# A nanobody against a bacterial PqqD family protein

The target was a bacterial PqqD family protein.

Target sequence: MSTPNEAPSLETAYRPRAELQSTVMEGEAVIVDLKSNLYFTLNATGTLVWETLERGAPLREAVARLQEHFEVTEAQARADVESLAKELLSSGLIHPRAD

Starting nanobody, numbered sequentially: QVQLQESGGGTVQPGGSLKLSCSAAPELFSRLKLDGWFRQAPGQEREFVAGIISNGLLAYYADSVKGRFTISRDNAMNAVYLQMNSVKAEDTAVYYCAARDPLDRRRDPLGAKYWGQGTQVTVSS

A model of the two together, with the target as the first chain:
């Protein structure tokens, strides 16, 4: 069990909170969280990460997917995935798969 | 000390558009997390409007501005922008950009250490 305030682990699988409403419009995800009354958008890179999380795959798979679809180094892809996952955790949009 | 500069405020008609900018000196921009917009109407507490993470992958908005406002970030210009479309009378407020101290360990929008002076947006017919 990991805490939401620590750096996310690339070996951990995360999943979206079940009550979220999400859709992809023009390759960019939109997420509505009625519990917090917040509306979230992800750009193309962030959407690819989100889709990996929806499949229940570990974060390291998101890093691999970014490298397959974008011209980024592994270091940049890892930094982007870690930063995004941290914000998604702190915003309550994802949680570790431990249920 | 004022380290953030908001600009772009003014008077706009309902249904109109306005673009706000927030910038800092390049060295401050790289150190501070210049991440979001808040607003305060007369007699009300300051409320969150929109935020964006430093790499730009995720943006988030208060429900009251959903679909009407867009936050964006331009690291080359050391600036964060708030594009306000389809404005309503309820959007009348002073708009502030906020930055967090990178040493702040907690998510706490009310704990941001740096605010700009604010820029007035007035929606009137």
């Amino acid at each position: 069990m990991s805490t939401p305030n620590e750096a996310p682990s690339l070996e951990t699988a995360y999943r979206p909170r079940a009550e979220l409403q999400s859709t992809v419009m023009e390759g960019e995800a939109v997420i509505v969280d009625l519990k917090s009354n917040l509306y979230f958008t992800l750009n193309a890179t962030g959407t690819l990460v989100w889709e990996t999380l929806e499949r229940g795959a570990p974060l390291r798979e998101a890093v691999a997917r970014l490298q397959e679809h974008f011209e980024v180094t592994e270091a940049q892809a890892r930094a982007d995935v870690e930063s995004l996952a941290k914000e998604l955790l702190s915003s309550g949009l994802i949680h570790p798969r431990a249920d | 000390q004022v380290q953030l500069q908001e600009s772009g405020g003014g008077t706009v008609q309902p249904g109109g558009s306005l673009k706000l900018s927030c910038s800092a000196a390049p060295e401050l921009f790289s150190r501070l997390k210049l991440d979001g917009w808040f607003r305060q109407a007369p007699g009300q507490e300051r409320e969150f409007v929109a935020g964006i993470i430093s790499n730009g992958l995720l943006a988030y908005y208060a429900d009251s501005v959903k679909g009407r406002f867009t936050i964006s970030r331009d690291n080359a210009m050391n600036a964060v922008y708030l594009q306000m479309n389809s404005v309503k009378a309820e959007d009348t407020a002073v708009y502030y950009c906020a930055a967090r101290d990178p040493l702040d360990r907690r998510r706490d929008p009310l704990g941001a250490k740096y605010w700009g002076q604010g820029t007035q947006v007035t929606v009137s017919s």

Every structure and binding outcome here came from prediction rather than experiment.

## Trial 1

We begin in the nanobody's CDR2, where Leu57→Met was predicted to stabilize the complex. Leucine had made a backbone hydrogen bond with target Asn43 and rested against target Thr45, Gly46 and Leu84. Methionine kept all that and added packing against target Asn43 and Asp80, probably because its longer, flexible side chain reached farther. This became the running best.

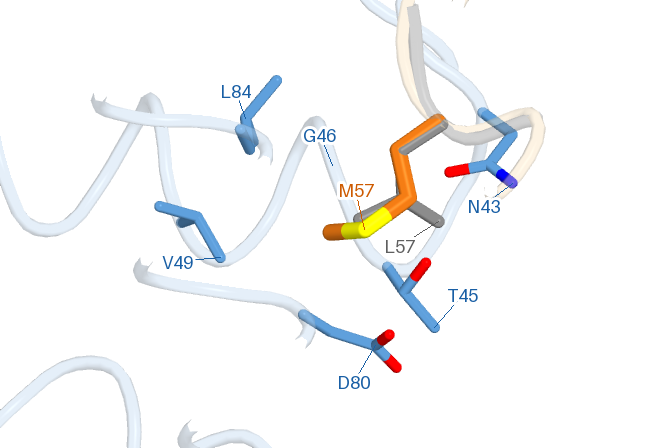
Leu57→Met near target Asn43, Thr45, Gly46, Asp80 and Leu84, with the old side chain gray, the new one orange and target residues blue. Dashes in these pictures mark polar contacts in a single prediction; the text follows the consensus of the predictions, so the two can differ.

## Trial 2

Next door, Gly56→Pro was strongly disfavored by the calculation. Glycine's backbone had hydrogen-bonded to target Asn43; with proline, no reliable binding pose emerged. Proline restricts the backbone and lacks an amide hydrogen, and either could have mattered.

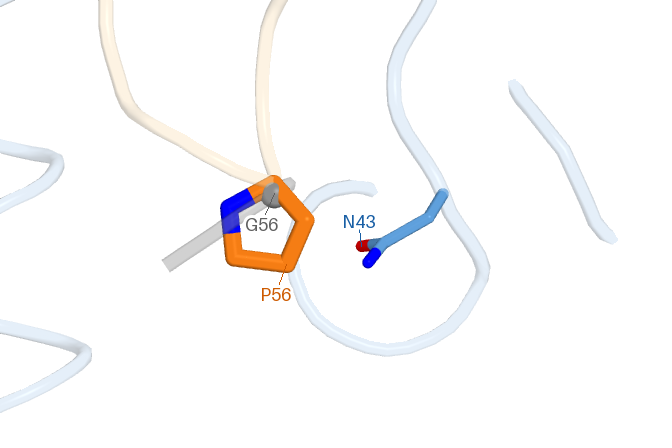
Gly56→Pro beside target Asn43.

## Trial 3

With Ile53→Asn, Asn55→Arg, Met57→Ser and Tyr60→Phe, all in CDR2, the modelled interface deteriorated sharply. No dependable pose remained. Ile53 had packed against target Leu84 and Glu87, Tyr60 against target Phe40, and Asn55 had only grazed the target. Trading Ile53 and Met57 for small polar residues plausibly removed hydrophobic cover from target Leu84, though no swap was isolated.

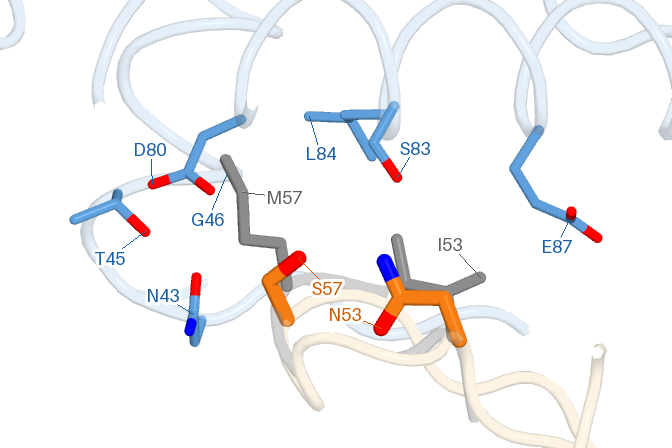
Met57→Ser and Ile53→Asn, laid onto the earlier pose, near target Asn43, Thr45, Leu84 and Glu87.

## Trial 4

The CDR2 combination Ile53→Leu, Leu58→Tyr and Tyr60→Leu was predicted to bind far more weakly. Consider where Leu58 had sat: among the target's hydrophobic Phe40, Leu42, Leu84 and Leu88. Tyrosine may have been too bulky there, but its neighbors changed too, and the model could not place the nanobody with confidence.

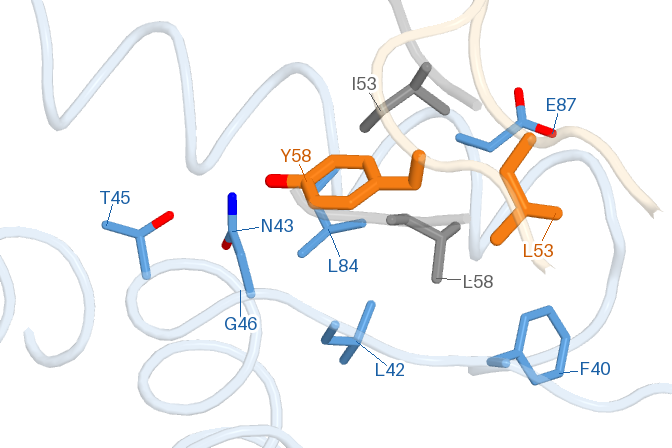
Leu58→Tyr and Ile53→Leu near target Phe40, Leu42, Leu84 and Glu87.

## Trial 5

Lys33→Gln in CDR1, with Asn55→Lys, Leu58→Arg and Ala59→Gly in CDR2, was expected to give a much weaker binder. Again the pose was uncertain. Lys33 had formed a salt bridge with target Glu87, and Ala59 a backbone hydrogen bond with target Thr41. Putting a charge into Leu58's oily surroundings was one likely cost among several.

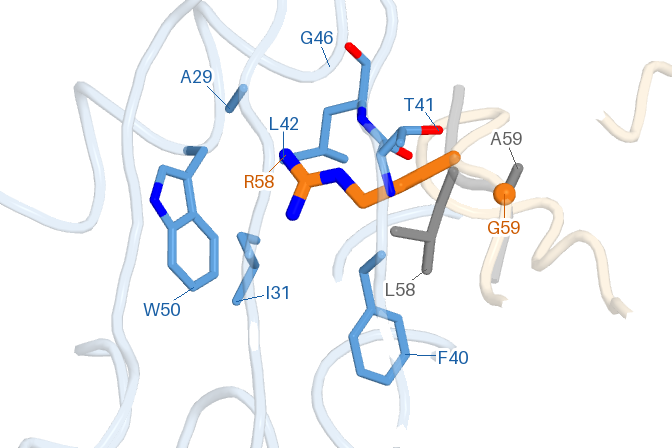
Leu58→Arg and Ala59→Gly, laid onto the earlier pose, near target Phe40, Thr41 and Leu42.

## Trial 6

What about Lys33→Glu alone? Predicted binding was essentially unchanged. The salt bridge to target Glu87 vanished, and glutamate found no lasting partner, so that bridge apparently contributed little. The running best stayed.

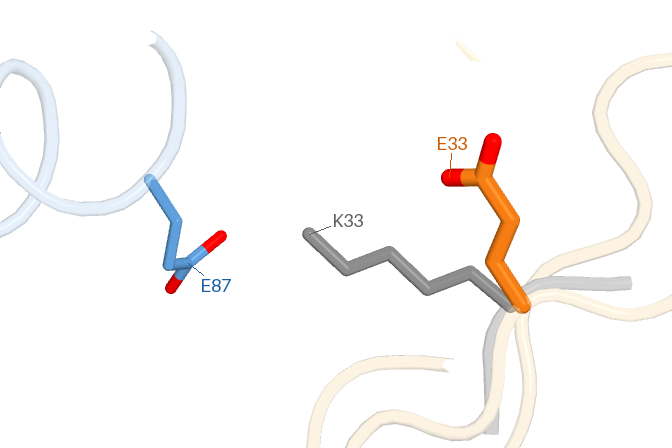
Lys33→Glu near target Glu87.

## Trial 7

Also in CDR1, Leu34→Val left the modelled interface about as good as before. Neither side chain touched the target consistently, which fit the outcome. This swap was not kept either.

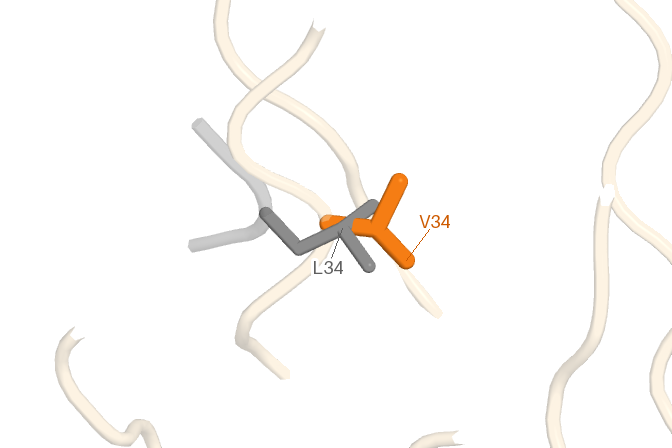
Leu34→Val, with no target residue close enough to draw.

## Trial 8

Lys33→Glu and Leu34→Val returned alongside Asp108→Gly and Gly111→Ala in CDR3, and the calculation favored the combination. Of these positions, only Gly108 now met the target, brushing its Glu87, Ser90 and Ser91. The gains lay elsewhere in CDR3: Arg100 formed a salt bridge with target Glu87, and Arg107 packed against target Glu87 and Ser90. The nanobody's Leu58, meanwhile, lost its contact with that glutamate.

Removing Asp108's negative charge may have let the loop approach, although credit belonged to the set. All four swaps entered the running best.

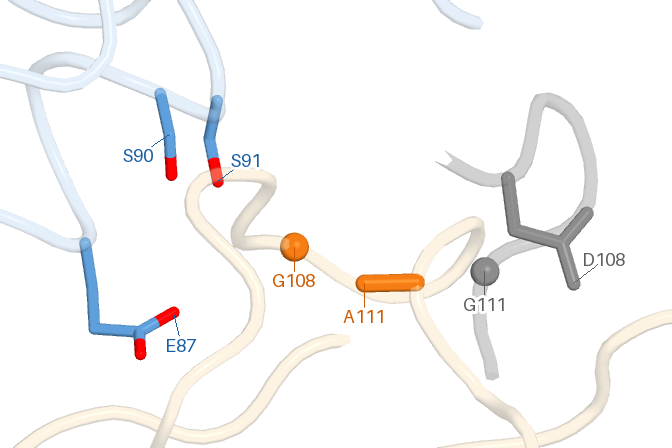
Asp108→Gly and Gly111→Ala, with the old binder laid onto the new pose, near target Glu87, Ser90 and Ser91.

## Trial 9

Ile53→Leu, Leu58→Trp and Tyr60→Asp in CDR2, plus Arg107→Ser in CDR3, were predicted to destabilize the complex severely. No convincing pose survived. Tryptophan may have crowded Leu58's site, aspartate was a poor match for target Phe40, and serine could not reproduce Arg107's salt bridge with target Glu87. Their effects could not be separated.

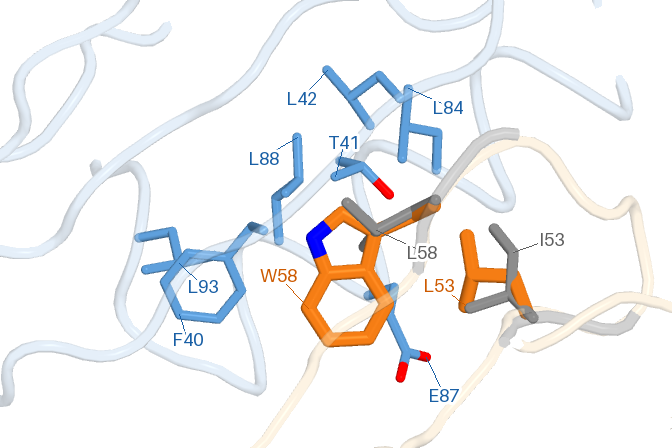
Leu58→Trp and Ile53→Leu near target Phe40, Leu42, Leu84, Glu87 and Leu88.

## Trial 10

A single CDR2 swap, Asn55→Phe, was predicted to bind much more weakly. Asparagine's hydrogen bond to target Asp80 gave way to a ring lying against target Ser83. The nanobody's Ser54 replaced its Ile53 against target Leu84, and its Arg107 stopped packing on target Glu87. This spot seemed to suit a small hydrogen-bonding residue.

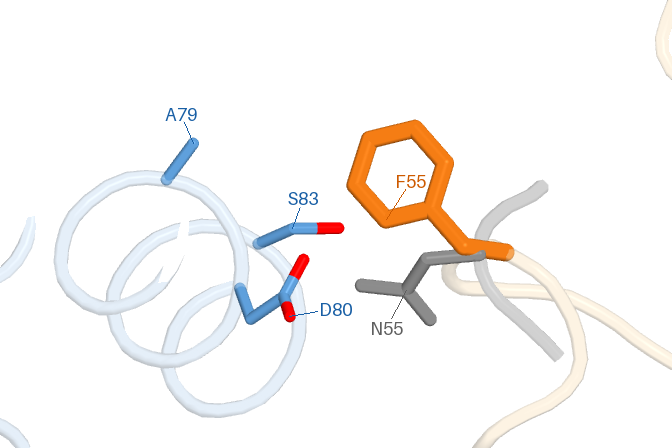
Asn55→Phe near target Ala79, Asp80 and Ser83.

## Trial 11

The calculation disfavored Ala59→Val in CDR2. The backbone hydrogen bond with target Thr41 survived, while the nanobody's Arg107 lost its packing against target Glu87. Valine's branching may have fit less comfortably, but the local contacts did not explain the decline.

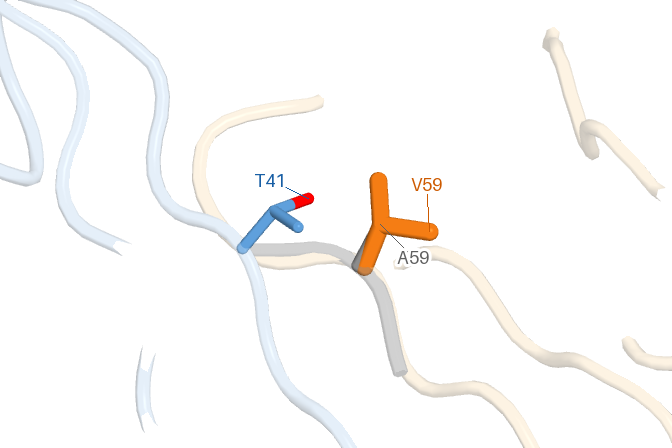
Ala59→Val beside target Thr41.

## Trial 12

With Leu103→Ser, Arg105→Lys and Ala112→Phe in CDR3, the modelled interface improved. None of the new side chains steadily touched the target, and Arg105's contact with target Asn5 was gone. Instead, the nanobody's Glu33 gained a salt bridge with target Lys86, its Leu58 regained target Glu87, and its Pro109 packed against target Ser91.

There were losses too: framework Asp63's backbone bond with target Asn37, and Arg107's hold on target Glu87. The benefit was presumably indirect, perhaps through loop shape. All three swaps joined the running best.

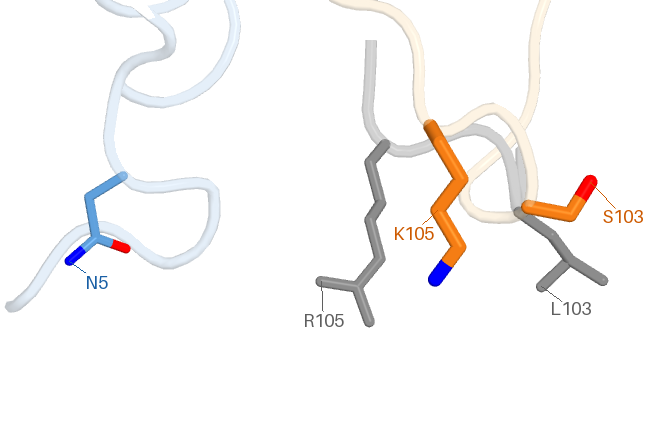
Arg105→Lys and Leu103→Ser, with target Asn5.

## Trial 13

Val34→Thr, Asn55→Thr and Gly108→Leu, one in each CDR, were expected to make a weaker binder. The nanobody's Thr34 and Tyr60 gained hydrogen bonds to target Glu87. But Thr55 lost asparagine's bonds to target Asp80, Leu108 made no persistent contact, and neighboring Pro109 left target Leu38. Those losses apparently outweighed the gains.

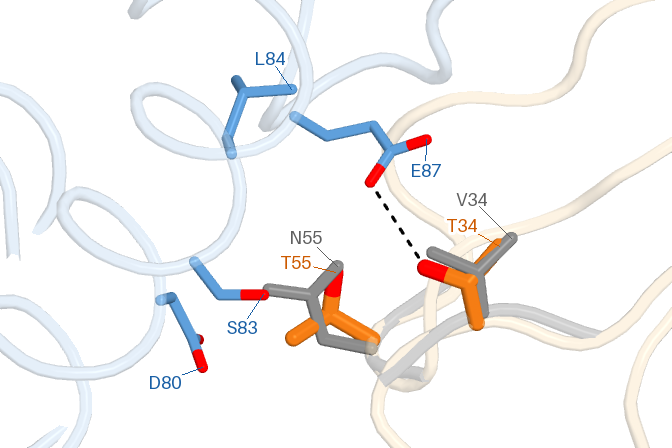
Asn55→Thr and Val34→Thr near target Asp80, Ser83, Leu84 and Glu87.

## Trial 14

Across the three CDRs, Val34→Thr, Ile53→Arg, Gly56→Gln and Arg100→Ala were predicted to destabilize the complex. In the nanobody, positions 53 and 58 both came off target Leu84, Gln56 merely brushed target Asn43, and Asn55 traded a bond with target Asp80 for bonds with target Ser83 and Glu87. The salt bridges from its positions 33 and 100 also disappeared. With so much shifting, no single swap could take the blame.

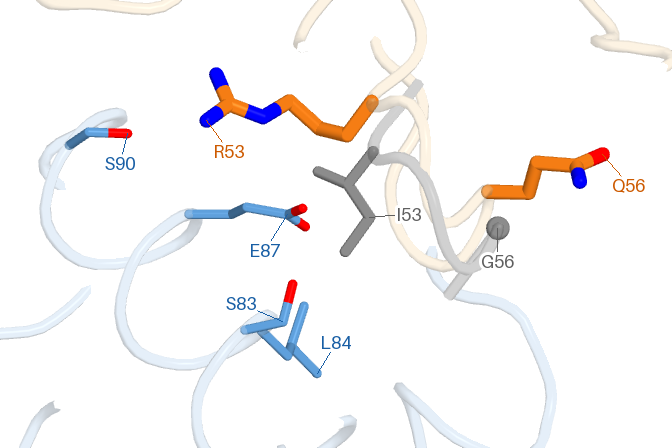
Ile53→Arg and Gly56→Gln, with target Ser83, Leu84, Glu87 and Ser90.

## Trial 15

Reversing an earlier swap, Val34→Leu was disfavored by the calculation. Leucine packed against target Glu87, which valine had only grazed, and the nanobody's Tyr60 gained a hydrogen bond there. These added contacts did not explain the outcome. Since the two residues had been interchangeable in trial 7, the preference apparently depended on the surrounding swaps.

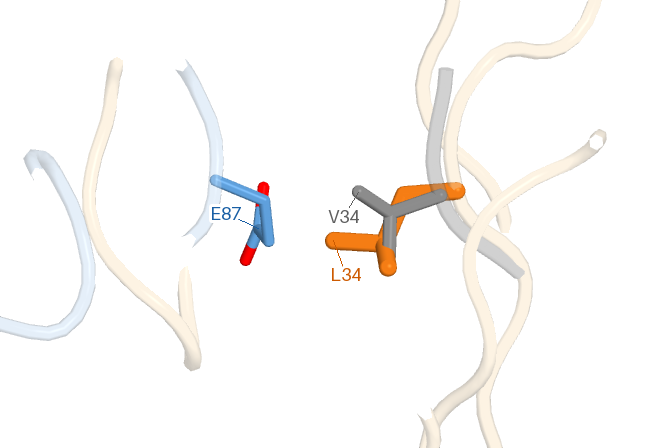
Val34→Leu beside target Glu87.

## Trial 16

Gly56→Gln on its own was predicted to bind more weakly. The backbone bond to target Asn43 persisted, and the nanobody's Asp63 even recovered its bond with target Asn37. The contacts offered no explanation, but taken with the proline result, this suggested that the turn needed glycine's backbone freedom.

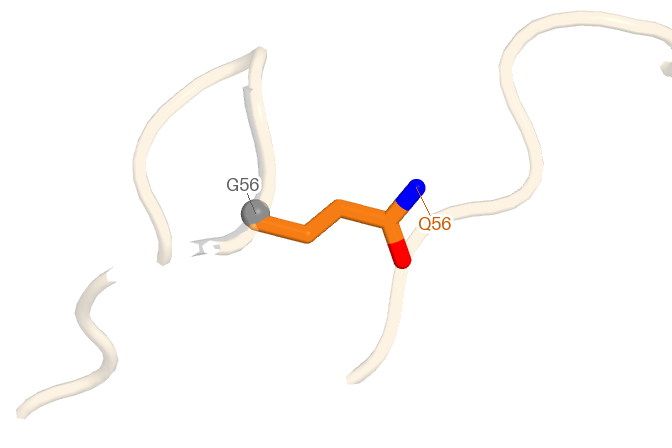
Gly56→Gln, with no target residue close enough to draw.

## What this target wants

The best design came from trial 12 and was expected to be a far stronger binder than the start, with a confidently modelled interface. It carried Lys33→Glu, Leu34→Val, Leu57→Met, Leu103→Ser, Arg105→Lys, Asp108→Gly, Gly111→Ala and Ala112→Phe.

Final sequence: QVQLQESGGGTVQPGGSLKLSCSAAPELFSRLEVDGWFRQAPGQEREFVAGIISNGMLAYYADSVKGRFTISRDNAMNAVYLQMNSVKAEDTAVYYCAARDPSDKRRGPLAFKYWGQGTQVTVSS

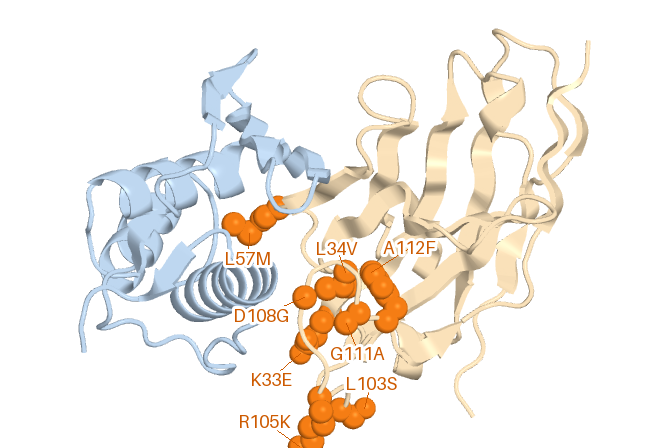
The final complex, with the target pale blue, the nanobody pale orange and side chains differing from the start as orange spheres.

So what did the predictions favor? First, backbone pairing along the target's strand and adjoining loop: nanobody Tyr61, Ala59 and Met57 bonded to target Tyr39, Thr41 and Asn43, respectively. Second, hydrophobic side chains of moderate size at nanobody positions 53, 57 and 58, covering target Leu84 and its neighbors, with aromatic Tyr60 against target Phe40. Third, complementary polar partners: nanobody Asn55 for target Asp80 and, less certainly, Arg100 for target Glu87 and Glu33 for target Lys86.

The predictions also favored keeping the nanobody's Gly56 and Ala59 small and, in the final context, valine at position 34. They argued against an aromatic ring at 55 and, on evidence from combined swaps only, against bulk or charge at 58 and polar residues at 53. Extra contacts alone did not guarantee tighter predicted binding.